# Fitting a minibinder to a methionine-rich site

Methionine side chains are greasy and flexible, so a surface made of them offers plenty to bury but little fixed shape to match. That is the problem posed by this DUF1858 domain-containing protein from Bacillota, where four methionines share a site with a histidine, a lysine and exposed loop backbone.

Target sequence: MNLKNGQITVGEVLSNPNARALLQREYPALLNHPMLGMARGMTLNQVLGMARGKVSQQQVNRLFEQLSRI

Starting binder, 90 residues: SSRFSELVKSLYREAFAAAKAYDPPSFARRGADFFERLAREVGSPEGRRTAEEMLRELRRAARDGFPSEAAFHRMAVKFSFKAEDVLDNN

Folding the sequences together gives this model.
Amino acid sequence: MNLKNGQITVGEVLSNPNARALLQREYPALLNHPMLGMARGMTLNQVLGMARGKVSQQQVNRLFEQLSRI
Amino acid sequence: SSRFSELVKSLYREAFAAAKAYDPPSFARRGADFFERLAREVGSPEGRRTAEEMLRELRRAARDGFPSEAAFHRMAVKFSFKAEDVLDNN
Repeated sequence: MNLKNGQITVGEVLSNPNARALLQREYPALLNHPMLGMARGMTLNQVLGMARGKVSQQQVNRLFEQLSRI
Repeated sequence: SSRFSELVKSLYREAFAAAKAYDPPSFARRGADFFERLAREVGSPEGRRTAEEMLRELRRAARDGFPSEAAFHRMAVKFSFKAEDVLDNN
């Protein structure tokens, strides 16, 4: 899917069934996160930028590669 | 988990509930209280630094308000990520 250089929103990502399947498989805690509703309007760049202490740049790059193939 | 006091857990729940209720002034105050107490209980320097940074940000928001609904949403999401990071890894 087109990530728009990380400007795609979380809501747009979650509208794609293949992206949801990927997240359910690789990052299930994100799909079940209680703040998911507030994050839907945020871009991938915004969410991943604030999660830097939690996720590495390599994990971010891998996620972008995986989502881009969808 | 059992490392952290019932007060820390209660303050987390209160701040979280305020965010879910879309009450930005209450969220900022309760979130600051949570990270202030968390900073006292966390054993690692990294966890304490994270908690103190969040405390400063949430105190600023409690004093000055959020400039927009989007800023409130971003802080509520950041609150959850940083709280979980410290609680799960310390």

All structures and outcomes here come from computer prediction, and none from an experiment.

Initially, binder helix 1 meets target P34 and M35, while helix 4 lies across target M35, M38, M42 and M50. Swaps are always in the binder, and target residues are marked as such. Each variant is compared with the working design, the best so far, and its swaps are kept only if it improves on that design.

## R74N and E84K

Problem: Evaluate R74N with E84K: is the predicted binder better, worse or equivalent?

Solution: Much worse. In the working design, R74 rests against target M42, while E84 hydrogen-bonds to target H33 and forms a salt bridge with target K54. The variant has no reliable modelled placement. Repulsion between the new lysine and target K54 is a plausible cause, though losing the long arginine may also matter.

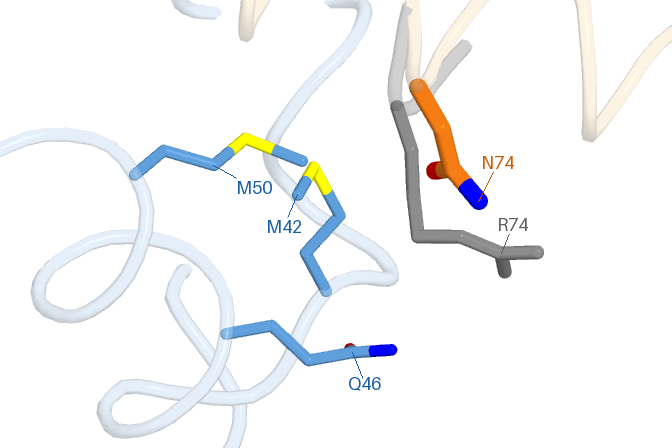
R74N is shown near target M42, Q46 and M50, with the old side chain gray, the new one orange and target residues blue. Here and below, any dashes link polar atoms that lie close in one sampled model; the text goes by what most predictions agree on, which may be fewer bonds.

## K82F and E84T

Problem: Is the binder predicted to bind better with K82F and E84T?

Solution: No, worse. K82 gives up its hydrogen bond to the backbone of target M50, and E84 its links to target H33 and K54. Neither replacement makes a lasting contact. Binder S80 now touches target M35 and binder D85 pairs with target K54, apparently without making up the loss.

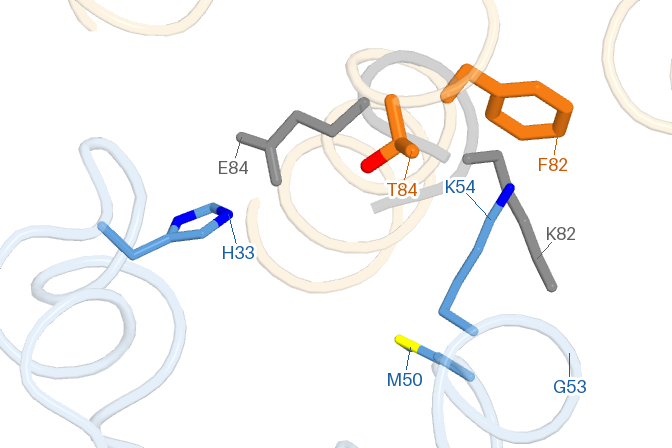
E84T and K82F are shown with target H33, M50, G53 and K54.

## Y22L, H73Y and V77L

Problem: Is the Y22L, H73Y, V77L variant expected to hold onto the target as well as before?

Solution: No, it is expected to hold on less well. Loop position 22 and helix 4 position 73 still meet target M38, but binder F72 no longer does. L77 also leaves target M38 while gaining target M35 and V47. The longer leucine may disturb the fit around that methionine, though its effect is not isolated.

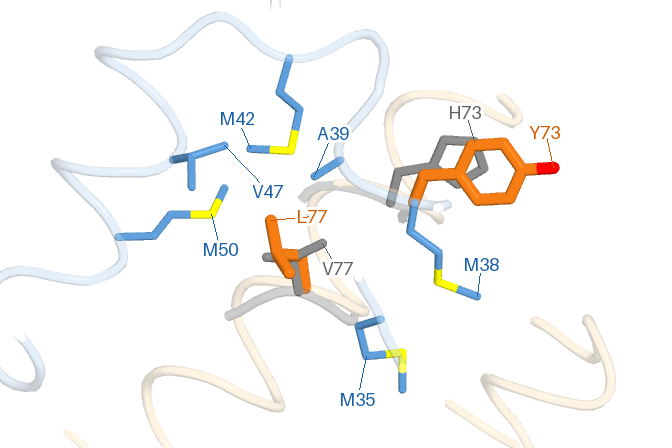
V77L and H73Y appear among target M35, M38, A39, M42, V47 and M50.

## K20W and F81M

Problem: Would the K20W, F81M variant be predicted to bind more weakly than the working design, or more strongly?

Solution: Far more weakly, most likely. K20 in helix 1 hydrogen-bonds to the backbone of target P34, and F81 in helix 4 covers target V47, M50 and A51. The swaps put a bulky ring at the first site and a flexible chain at the second. No dependable complex emerges to show which does the harm.

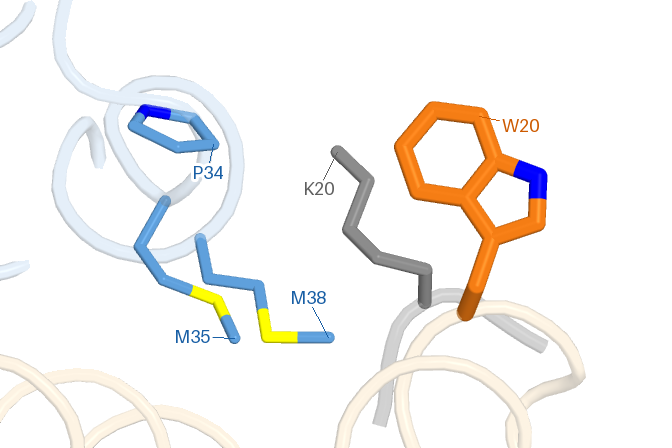
K20W is laid onto the earlier design's pose beside target P34, M35 and M38.

## K20L and Y22M

Problem: Evaluate K20L with Y22M: better, worse or equivalent in predicted binding?

Solution: Far worse. Leucine's side chain cannot reproduce the hydrogen bond from K20 to target P34, and methionine replaces the ring that Y22 sets against target M38. The variant's position on the target is uncertain, so neither loss is an established cause.

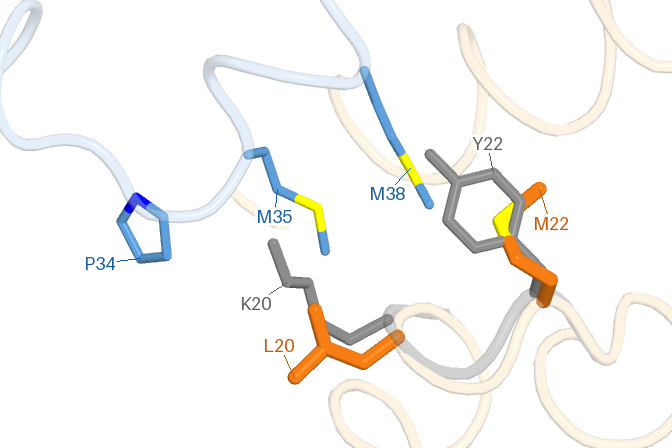
K20L and Y22M are overlaid on the earlier pose near target P34, M35 and M38.

## A76L and E84L

Problem: Does modelled binding improve with A76L and E84L?

Solution: No, it gets much worse. The small A76 sits against target M35, where leucine may not fit. At 84, leucine can supply neither the hydrogen bond to target H33 nor the charge for target K54. Both explanations are inferences, since the variant does not dock convincingly.

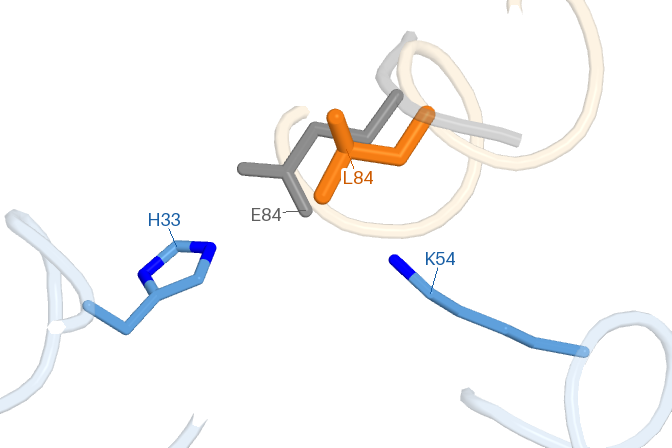
E84L is placed on the earlier pose next to target H33 and K54.

## R74K and V77L

Problem: In the prediction, does the R74K, V77L variant keep as good a hold on the target?

Solution: No, it holds on less well. Position 74 stays positive but shifts from target M42 to target M50, and K82 loses its backbone hydrogen bond there. L77 again trades target M38 for target M35 and V47, although binder A76 picks up target M38. This second setback with V77L suggests that valine fits better.

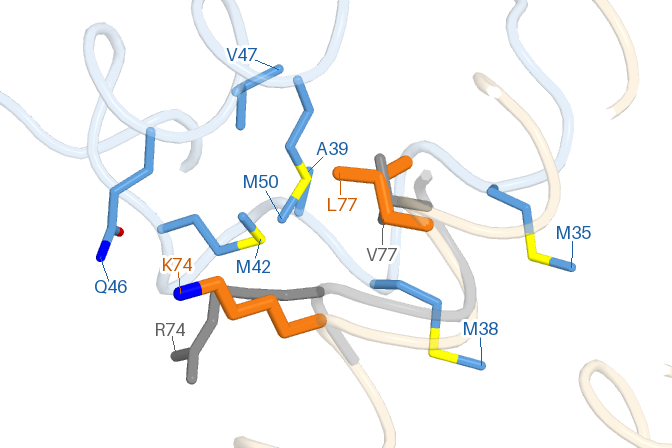
V77L and R74K are drawn with target M35, M38, A39, M42, V47 and M50.

## A19M, H73F and S80M

Problem: Would predicted binding be weaker or stronger with A19M, H73F and S80M?

Solution: Much weaker, most likely. A19 only grazes target M35 and M38, and S80 only grazes target H33 and M35. Methionines may overfill these gaps, while H73F removes polar atoms beside target M38. With no trustworthy structure for the complex, crowding remains a guess.

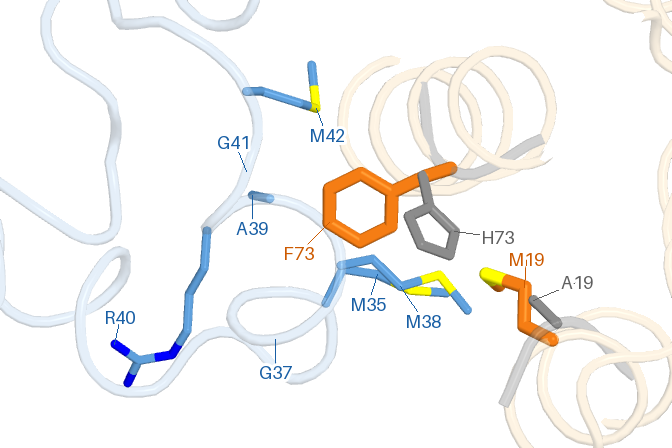
H73F and A19M are laid onto the earlier pose near target M35, M38, A39 and M42.

## A19W, K20A and K82Y

Problem: Evaluate A19W, K20A and K82Y: a better, worse or equivalent binder by prediction?

Solution: A far worse one. The swaps remove both lysines that hydrogen-bond to the target backbone, at P34 and M50, and put the largest side chain where A19 lies close to target M35 and M38. The binder finds no convincing placement, and any of these changes could be responsible.

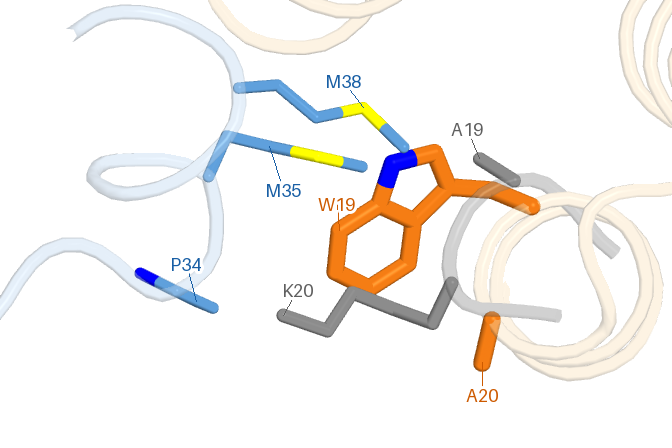
A19W and K20A are overlaid on the earlier pose with target P34, M35 and M38.

## F81L and D88E

Problem: Is the binder computed to bind better with F81L and D88E?

Solution: Yes, better. L81 keeps target M50 and A51, leaves target V47 and gains target K54. D88 has no stable partner, whereas E88, one carbon longer, forms a salt bridge with target K54. Binder V77 loses target M50. Closer engagement of the lysine plausibly explains the gain, and both swaps enter the working design.

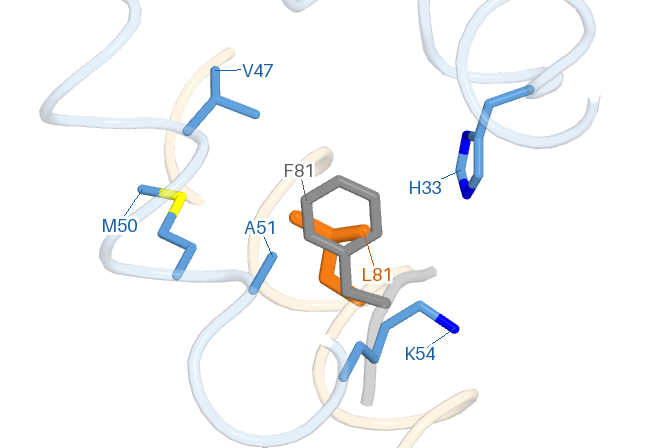
F81L is shown with target H33, V47, M50, A51 and K54.

## K20Q and D85T

Problem: Is the K20Q, D85T variant predicted to hold on as well as the new working design?

Solution: Yes, and even better. Glutamine's amide preserves the hydrogen bond to the backbone of target P34, though the lysine's contact with target M35 goes. T85 lies against target G53, as D85 does. Each swap removes a charge, but the contacts do not explain the gain. Both are carried forward.

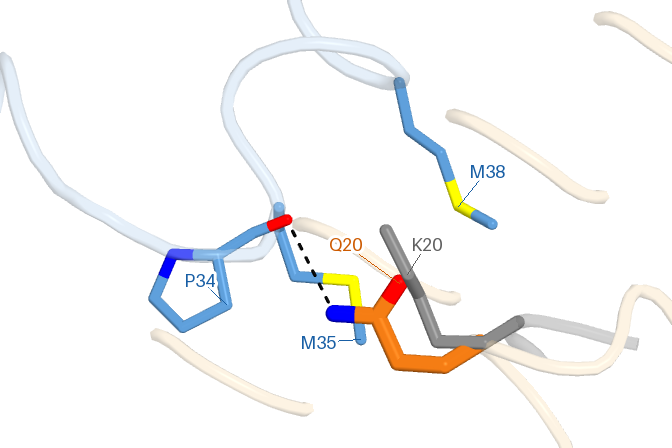
K20Q appears beside target P34, M35 and M38.

## A19I and L81M

Problem: Would the A19I, L81M variant be expected to bind more weakly or more strongly?

Solution: Far more weakly, most likely. I19 presses on target M35 and M38, M81 exchanges target K54 for target V47, and V77 gains target M35. However, Q20 loses its hydrogen bond, A76 leaves target M35, and E84 stops lying against target K54. The extra bulk at 19 may push its neighbours out of place.

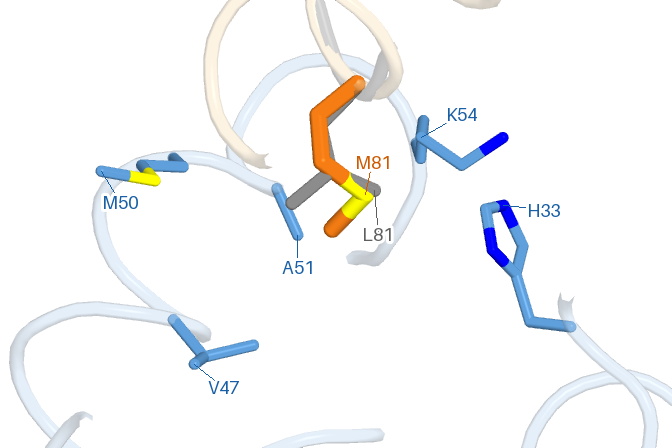
L81M is drawn among target H33, V47, M50, A51 and K54.

## Q20T and Y22M

Problem: Evaluate Q20T with Y22M: is computed binding better, worse or equivalent?

Solution: About equivalent. The shorter T20 loses the hydrogen bond to target P34, and M22 only brushes target M38, so neither original contact seems essential here. That tolerance casts suspicion on K20L in the earlier pairing with Y22M, although the surrounding design differs. The working design keeps Q20 and Y22.

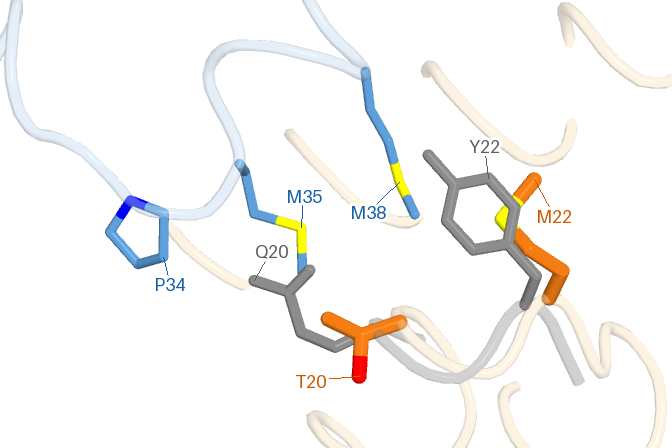
Q20T and Y22M are shown near target P34, M35 and M38.

## R74D and L81Y

Problem: Do R74D and L81Y give better predicted binding?

Solution: No, far worse. A short acid replaces the arginine lying along target M42, and a rigid phenol replaces the leucine against target M50, A51 and K54. The complex is too uncertain to interpret. Because phenylalanine fits at 81 in the starting design, ring size alone is an unlikely explanation.

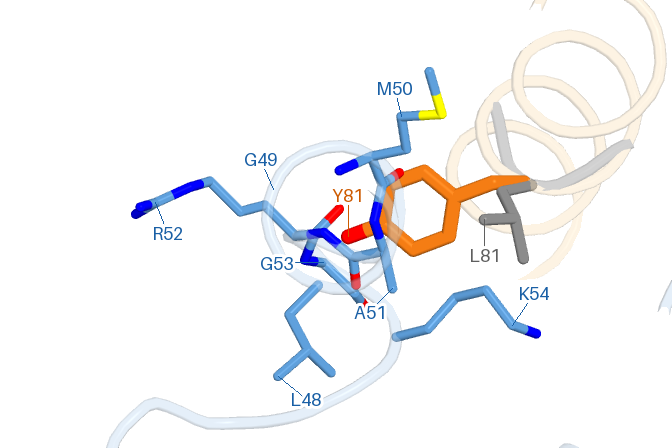
L81Y is laid onto the earlier pose beside target residues L48 through K54.

## F16L, H73Y and V77M

Problem: As modelled, does the F16L, H73Y, V77M variant still hold on as well?

Solution: No, it holds on much less well. In helix 1, L16 keeps target M35 but loses target P34. Y73 stays on target M38, while M77 leaves it and reaches target H33 and M35. Q20 loses its hydrogen bond and A76 its contact with target M35. A longer residue at 77 may again be unsettling the fit.

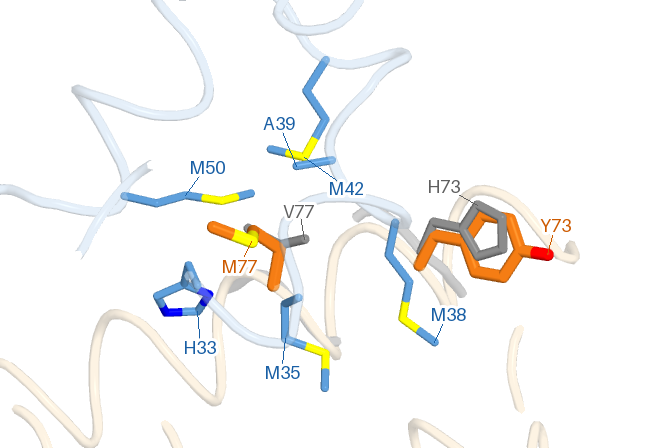
V77M and H73Y appear with target H33, M35, M38, A39, M42 and M50.

## F16V, F35Y and N90D

Problem: Would F16V, F35Y and N90D make predicted binding weaker or stronger?

Solution: Stronger, most likely. V16 keeps both target P34 and M35, and A19 now settles against target M35 and M38, although L81 loses target A51 and K82 loses target M50. The smaller valine may let helix 1 sit closer. Binder positions 35, in helix 2, and 90, at the chain's end, have no lasting target contact before or after, but could contribute indirectly. All three swaps are kept.

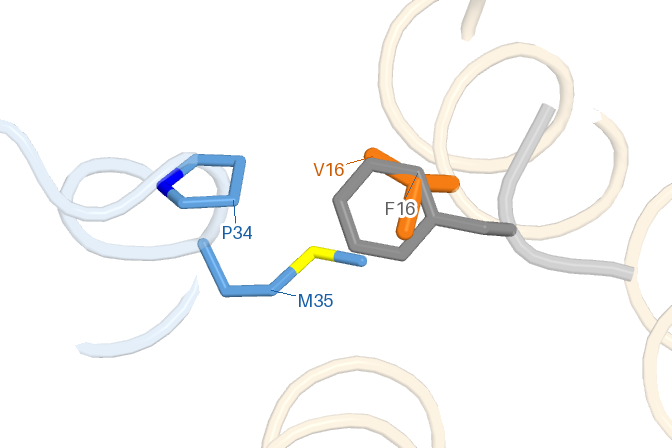
F16V is shown against target P34 and M35.

## The final design

The last variant is the best overall. It carries F16V, K20Q, F35Y, F81L, D85T, D88E and N90D, and is predicted to bind far better than the start, with a confidently modelled interface.

Final sequence: SSRFSELVKSLYREAVAAAQAYDPPSFARRGADFYERLAREVGSPEGRRTAEEMLRELRRAARDGFPSEAAFHRMAVKFSLKAETVLEND

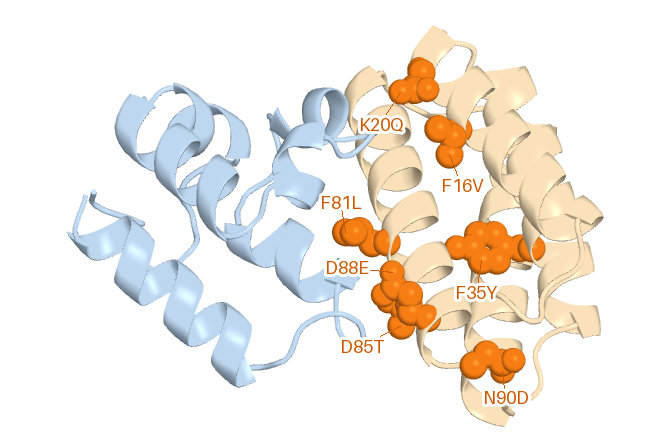
The whole final complex shows the target in pale blue and the binder in pale orange, with side chains that differ from the start as orange spheres.

## What this target wants

The predictions favor compact nonpolar side chains against the methionines: V16, A19 and A76 around target M35, V77 on target M38, A39 and M42, and L81 on target M50. The rings of Y22, F72 and H73 surround target M38, while the long chains of R74 and K78 lie against target M42 and M50, respectively.

At the polar edge they favor glutamates, with E84 linking target H33 and K54 and E88 adding a second salt bridge to that lysine. Nearby, T85 touches target G53 and N89 hydrogen-bonds to its backbone. Position 20 appears to suit a neutral polar residue, even without a bond to target P34.

The predictions argue against enlarging A19, A76 or V77, replacing H73, R74 or E84, and putting methionine or tyrosine at 81 or an aromatic ring at 82. Because every variant combines swaps, these are trends rather than isolated effects. Together they point to keeping the side chains at the centre small and the acids beside target K54 in place.